Student: The target is the RNA polymerase sigma factor 70 region 4 type 2 domain-containing protein from Sphingobacterium: MKKEYFKDLFNRYHKKVFLFVQYYIESQDDAADVVQEVFIHLWRYVHKLYGVSNPEAIIFKTSKQEIANFYRKQKVQFTSLDSAYELTEIEERFDESAYQIKVDKLNLLLSALPERRKIMVLDSVVDELSYSEIAHKFKISKTAVAKQINKAMAFLRANF

The starting nanobody, numbered sequentially, is: QVQLQESGGGLVQAGGSLRLSCAASGTISSINAAGWYRQAPGKERELVAGITSRGLTFYADSVKGRFTISRDNAKNTVYLQMNSLKPEDTAVYYCAVLRRRRSSSALYYDYWGQGTQVTVSS

A model of the two together, with the target as the first chain:
């Protein structure tokens, strides 16, 4: 029961959490490590998530905590006053209202994409199709799928 | 089913002003986000202005300081005030309203108007 709920939670939110974490942490490897810590933390508290009507708020609060932890660890290794100021700004910038504004903006930007490119991004992020599966669906090469999704992600990052 | 009625487009001389309106009706009674988009011939559609559920606005660099997006939640209507219009602003302008698919989703449905032509003569 709790394992199945957590598996569903992971499948629904893993890529959304990764996208959110990567907004604050540029390195893909570091972002992946932070995402892993997020879901380890959520597993510890899965009993508090079960039956909650809006688990999204808790998931992204946990993501903020782990992003902050990442910068604290990095600060200790590379100590500076600027690092301390940056950690404070990260914690202060994350709130429910600021998150909702970013979600609204993301969706407005997604609507600017050509329809096929938007669908490919959603197939990858929401339905978790592999680039190979998307390539078969659209009858194009896997390289062409990767190019379209990279184009969409570059657009989103540049205008976000 | 959501229906959008756009109005306010037309022909205007450079330096002039237009106000676009987009009224939402049908089965949707609230809007989570809204935006104005434009598409000139041979170009991709671009987001010109957006307004969030919390009333925060943002604009494309090419229109900052000249255009103002606003919304009237009681009327389910979105406006674009366009001042200091330039020939480069000539395009078909589209209104889109966005609504959350469900409470746990960060992805929205988008609903589109038919577009209204704005032509700015030099």
């Amino acid at each position: 029961m709790k394992k199945e709920y957590f598996k569903d939670l992971f499948n629904r939110y893993h890529k959304k959490v990764f996208l959110f974490v990567q907004y604050y942490i540029e390195s893909q490897d570091d972002a992946a490590d932070v995402v892993q810590e997020v879901f380890i933390h959520l597993w510890r508290y899965v009993h508090k998530l079960y039956g909650v009507s809006n688990p999204e708020a808790i998931i992204f609060k946990t993501s903020k905590q782990e992003i902050a932890n990442f910068y604290r660890k990095q600060k200790v290794q590379f100590t500076s006053l600027d690092s301390a100021y940056e950690l404070t700004e990260i914690e202060e910038r994350f709130d429910e209202s600021a998150y909702q504004i970013k979600v609204d903006k993301l969706n407005l930007l997604l609507s600017a994409l050509p329809e096929r490119r938007k669908i490919m991004v959603l197939d990858s992020v929401v339905d978790e199709l592999s680039y190979s599966e998307i390539a078969h669906k659209f009858k194009i090469s896997k390289t062409a799928v990767a190019k379209q999704i990279n184009k969409a992600m570059a657009f989103l990052r540049a205008n976000f | 089913q959501v229906q959008l009625q756009e109005s306010g487009g037309g022909l205007v001389q450079a330096g002039g002003s237009l106000r676009l309106s987009c009224a939402a009706s049908g089965t949707i009674s609230s809007i989570n986000a809204a935006g104005w988009y434009r598409q000139a011939p041979g170009k991709e559609r671009e987001l010109v202005a957006g307004i969030t559920s919390r009333g925060l606005t943002f604009y494309a660099d090419s229109v900052k300081g000249r255009f103002t997006i606003s919304r009237d939640n009681a009327k389910n209507t979105v406006y674009l005030q366009m001042n200091s219009l330039k020939p480069e602003d000539t395009a078909v302008y589209y209104c889109a309203v966005l609504r959350r698919r469900r409470s746990s989703s960060a992805l929205y449905y988008d609903y589109w108007g038919q577009g209204t032509q704005v032509t700015v003569s030099s």

Tutor: All structures and binding effects here are model predictions, not laboratory measurements.

Student: What does the first step, A33→Q, T52→A and S105→G in the binder, do?

Tutor: A33 rests on target D104 and L108, T52 on target I101 and D104, and S105 has no steady partner. Computed binding goes down sharply, so the starting nanobody remains the working design. In a different pose, Q33 hydrogen-bonds to target S111 and A52 loses target I101. Glutamine may need more room than this spot offers.

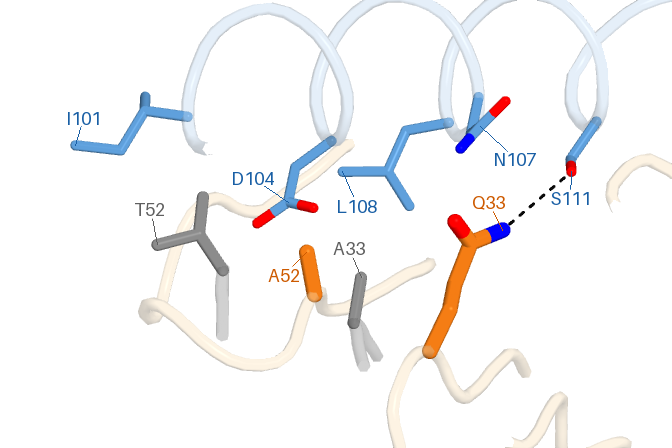
A33→Q and T52→A near target I101, D104, L108 and S111, with old side chains gray, new ones orange and target residues blue. These views use one predicted model apiece and draw its polar contacts as dashes; the text counts only contacts that most of the models share.

Student: What about G35→K, S104→A and D110→E?

Tutor: G35 grazes target L108, S104 grazes target E56, and D110 hydrogen-bonds to target S111 and forms a salt bridge with target K118. The step is predicted to be strongly deleterious. No reliable pose emerges; perhaps lysine buries a charge beside the target's leucine.

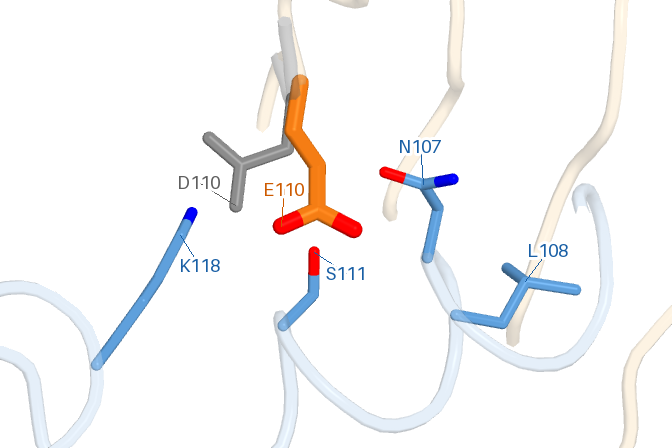
D110→E overlaid on the working pose, near target S111 and K118.

Student: And A33→M, I51→Y, L98→N and Y108→H?

Tutor: A33, L98 and, faintly, I51 touch target L108. Binder Y108 lies against target V103 and hydrogen-bonds to target Q100, D104 and, through its backbone, N107. The set is predicted to destabilize the complex greatly. The binder cannot be placed confidently, possibly because asparagine and histidine supply less nonpolar surface.

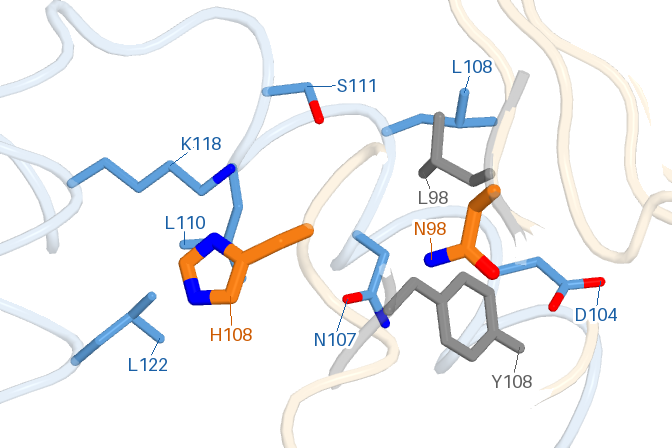
Y108→H and L98→N overlaid on the working pose, near target D104, N107 and L108.

Student: How do T52→I, L98→V and L107→E fare?

Tutor: T52 contacts target I101 and D104, L98 target N107 and L108, and L107 target L122 and V126. Computed binding goes down. I52 and V98 keep those partners, but the pose shifts and E107 makes no steady contact. Glutamate probably suits that hydrophobic patch poorly.

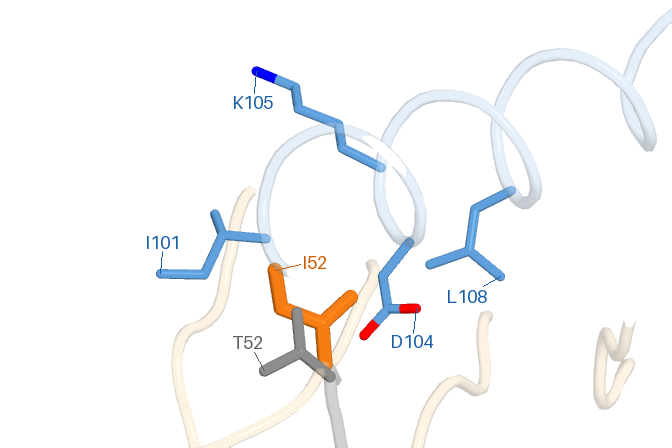
T52→I beside target I101 and D104.

Student: What follows from N32→H, L56→V and L98→W?

Tutor: N32 brushes target D104, L56 meets target I101, and L98 sits on target N107 and L108. This is predicted to be deleterious. V56 adds target D104 and K105 in a shifted pose, but binder W98 and A33 lose target L108. The bulky indole may push them away.

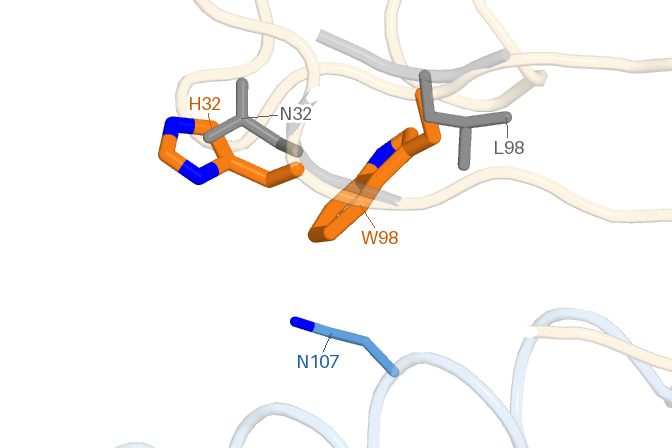
L98→W and N32→H with target N107, the old binder overlaid on the new pose.

Student: Suppose we take N32→K, T52→P, F58→P and D110→E?

Tutor: N32 and T52 lie by target D104, F58 covers target K105 and L108, and D110 pairs with target K118. Computed binding falls steeply. There is no dependable pose, and the prolines may distort the strands around CDR2.

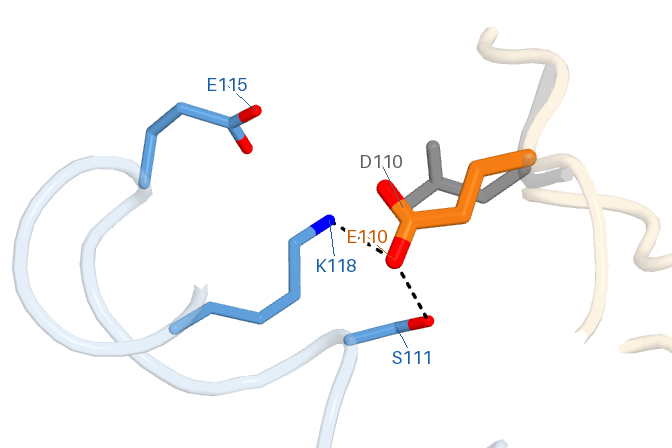
D110→E near target S111, E115 and K118.

Student: What of L98→W, R101→K and S103→A?

Tutor: L98 contacts target N107 and L108, R101 skims target L122, and S103 has no steady partner. These are predicted to destabilize the complex severely. No trustworthy contacts explain it, though tryptophan is again a suspect.

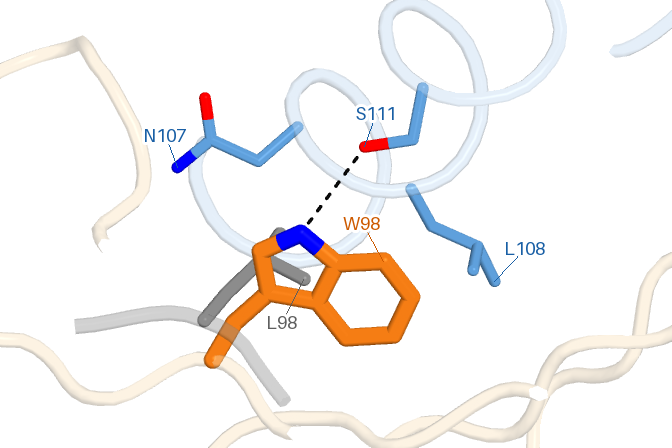
L98→W beside target N107, L108 and S111.

Student: And G35→W, R54→N, L98→M and Y108→Q?

Tutor: G35 and L98 adjoin target L108, R54 lies along target S97 and I101, and Y108 bonds to target Q100 and D104. The predicted effect is strongly deleterious. The pose is unresolved; crowding at binder position 35 or losing the tyrosine ring could be responsible.

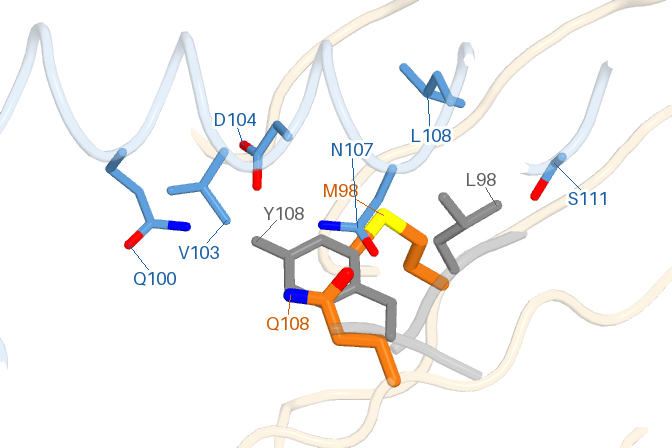
Y108→Q and L98→M overlaid on the working pose, near target Q100, D104 and L108.

Student: What happens with A34→Q, I51→A and L56→M?

Tutor: A34 and I51 only graze target L108, while L56 rests on target I101. Computed binding drops a long way, leaving no convincing pose. Positions 34 and 51 usually face a nanobody's core, so the fold itself may suffer.

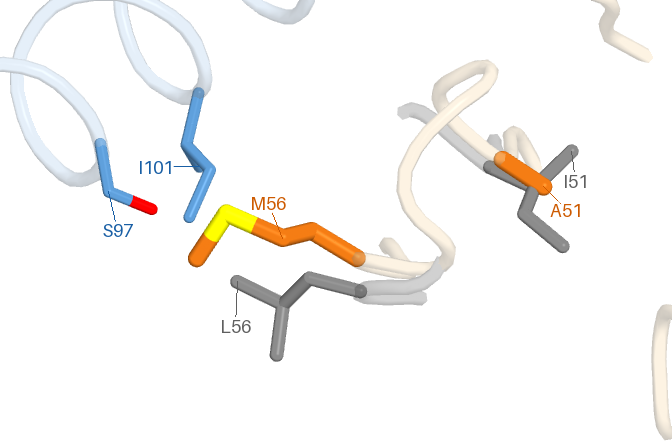
L56→M and I51→A overlaid on the working pose, with target S97 and I101.

Student: How about N32→H, L98→W and R100→Y?

Tutor: N32 brushes target D104, L98 meets target N107 and L108, and binder R100 hydrogen-bonds to target Q100. A large destabilization is predicted. Placement is uncertain, but the added aromatic rings may crowd the target's helix.

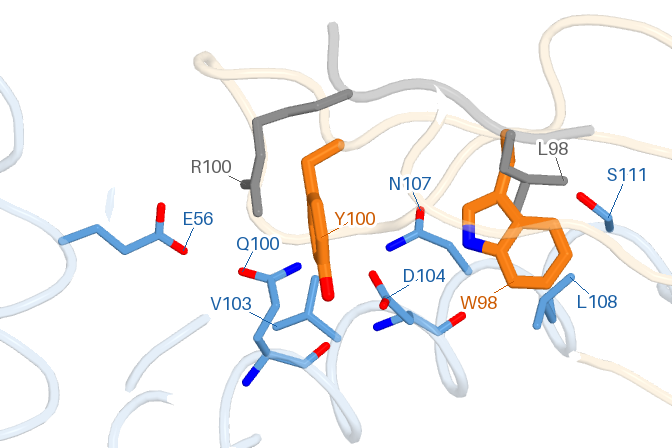
L98→W and R100→Y overlaid on the working pose, near target Q100, N107 and L108.

Student: What do G50→R, I51→Y, L98→H and Y108→F do?

Tutor: G50 and I51 skim target L108, L98 presses on it, and binder Y108 bonds to target Q100 and D104. Together they are predicted to be highly deleterious. No pose is reliable. Phenylalanine lacks the bonding hydroxyl, and arginine may not fit in glycine's place.

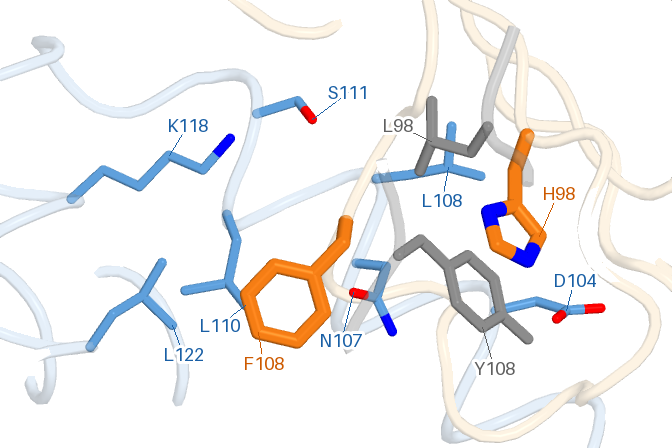
Y108→F and L98→H overlaid on the working pose, near target D104, N107 and L108.

Student: And A33→D, R100→Q and S105→Y?

Tutor: A33 touches target D104 and L108, R100 bonds to target Q100, and S105 lacks a steady contact. Computed binding goes far down. The binder finds no clear placement, perhaps because its new aspartate repels target D104.

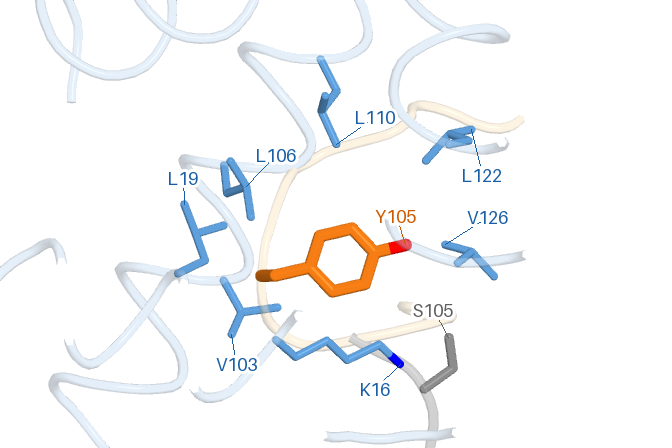
S105→Y overlaid on the working pose, with target L19, L122 and V126.

Student: What comes of G35→I, F58→Q and L98→Y?

Tutor: All three old residues border target L108, glycine only lightly, and F58 also covers target K105. The step is predicted to destabilize the complex greatly. Without a credible pose, disrupted packing around that leucine is only an inference.

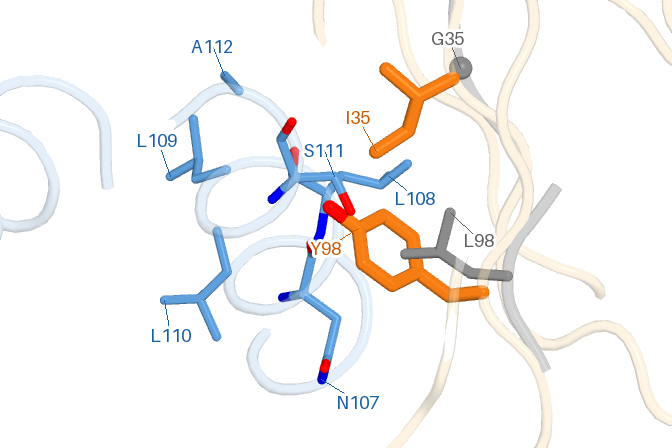
L98→Y and G35→I overlaid on the working pose, near target N107, L108 and S111.

Student: What about T57→A, S105→D and L107→Y?

Tutor: T57 and S105 have no steady partners, and L107 touches target L122 and V126. This is predicted to be beneficial, and all three enter the working design. Y107 keeps those contacts, adds target K16, L19 and L110, and hydrogen-bonds to the K16 backbone. Binder A106 gains target F60, while A57 stays unengaged. The larger ring probably fills the hydrophobic patch better, offsetting D105's like charge near target E56, though no substitution is tested alone.

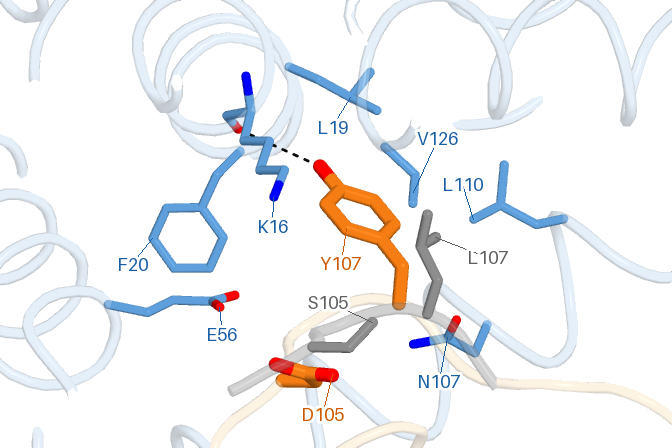
L107→Y and S105→D near target K16, L19, E56, L110 and V126.

Student: From there, what do I51→P, F58→Y and D105→E do?

Tutor: I51 grazes target L108, F58 covers target K105 and L108, and D105 sits near target E56. Computed binding declines sharply, so none is kept. E105 has no steady contact, Y58 loses target L108, and binder T52 and S53 lose contacts with target D104. Proline may deform CDR2.

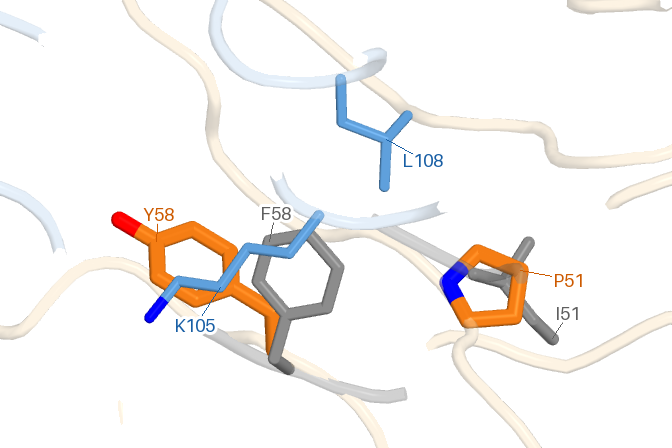
F58→Y and I51→P with target K105 and L108.

Student: And N32→K, R54→Y, S104→H and A106→Q?

Tutor: N32 brushes target D104, R54 contacts target S97 and I101, S104 skims target E56, and A106 meets target F60 and N107. Computed binding goes up, and all four join the working design. K32 and Y54 reach target Q100, although binder R100 loses its bond there. H104 hydrogen-bonds to target E56 and touches target V126, while Q106 adds target F20. Together they probably extend the interface at its rim.

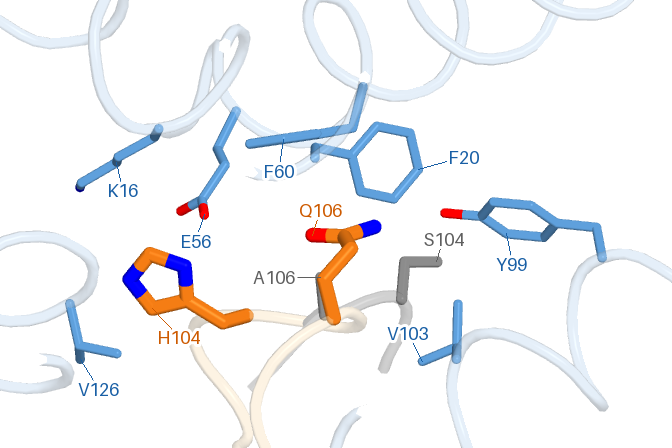
A106→Q and S104→H near target F20, E56, F60 and V126.

Student: How do I51→V, S53→T and Y108→F fare?

Tutor: I51 grazes target L108, S53 hydrogen-bonds to target D104, and Y108 to target Q100, D104 and N107. They are predicted to be strongly deleterious. T53 keeps its bonds, but the pose shifts and F108 makes none, resting on target N107 and L110. The missing hydroxyl is a plausible cause, though not an isolated one.

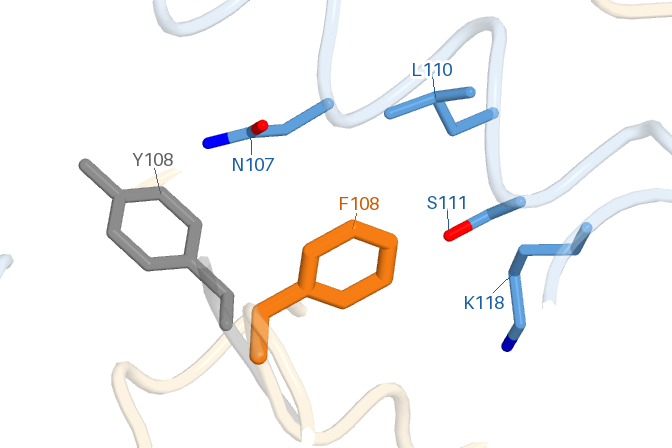
Y108→F near target N107 and L110, the old binder overlaid on the new pose.

Student: What of G50→N, S53→N and Y107→P?

Tutor: G50 skims target L108, S53 bonds to target D104, and Y107 nestles among target L19, L110, L122, V125 and V126. Computed binding falls heavily. No pose is dependable; proline removes the aromatic ring and may bend CDR3.

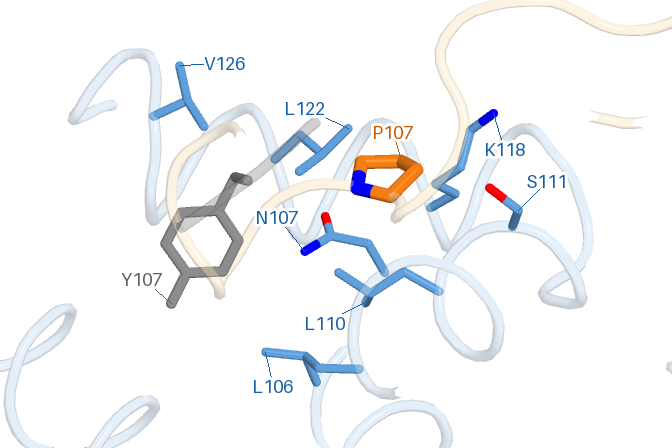
Y107→P overlaid on the working pose, near target L110, L122 and V126.

Student: Which design comes out best overall?

Tutor: The one carrying N32→K, R54→Y, T57→A, S104→H, S105→D, A106→Q and L107→Y. Its predicted binding exceeds the start's, with moderate confidence in the interface: QVQLQESGGGLVQAGGSLRLSCAASGTISSIKAAGWYRQAPGKERELVAGITSYGLAFYADSVKGRFTISRDNAKNTVYLQMNSLKPEDTAVYYCAVLRRRRSHDQYYYDYWGQGTQVTVSS

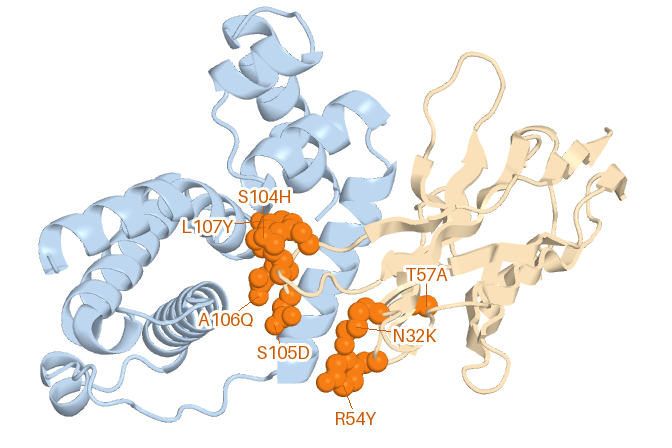
The final complex, with the target pale blue, the binder pale orange and side chains that differ from the start as orange spheres.

Student: So what does this target want from a binder?

Tutor: The predictions favor a close fit along the target helix from Q100 to A112. Target L108 takes nonpolar company from binder A33, L47, F58 and L98, with glycines at 35 and 50. The hydroxyls of binder S53 and Y108 suit target D104, binder D110 serves target S111 and K118, and framework Y37 and R45 bond to the target's backbone.

They also favor tyrosine at binder 107 for the hydrophobic patch, and binder K32, Y54, H104 and Q106 at the rim, though these gains come in groups. They disfavor combinations that put bulk or charge at binder 33, 35 or 50, replace binder I51, L98 or Y108, or bring proline into CDR2 or binder position 107.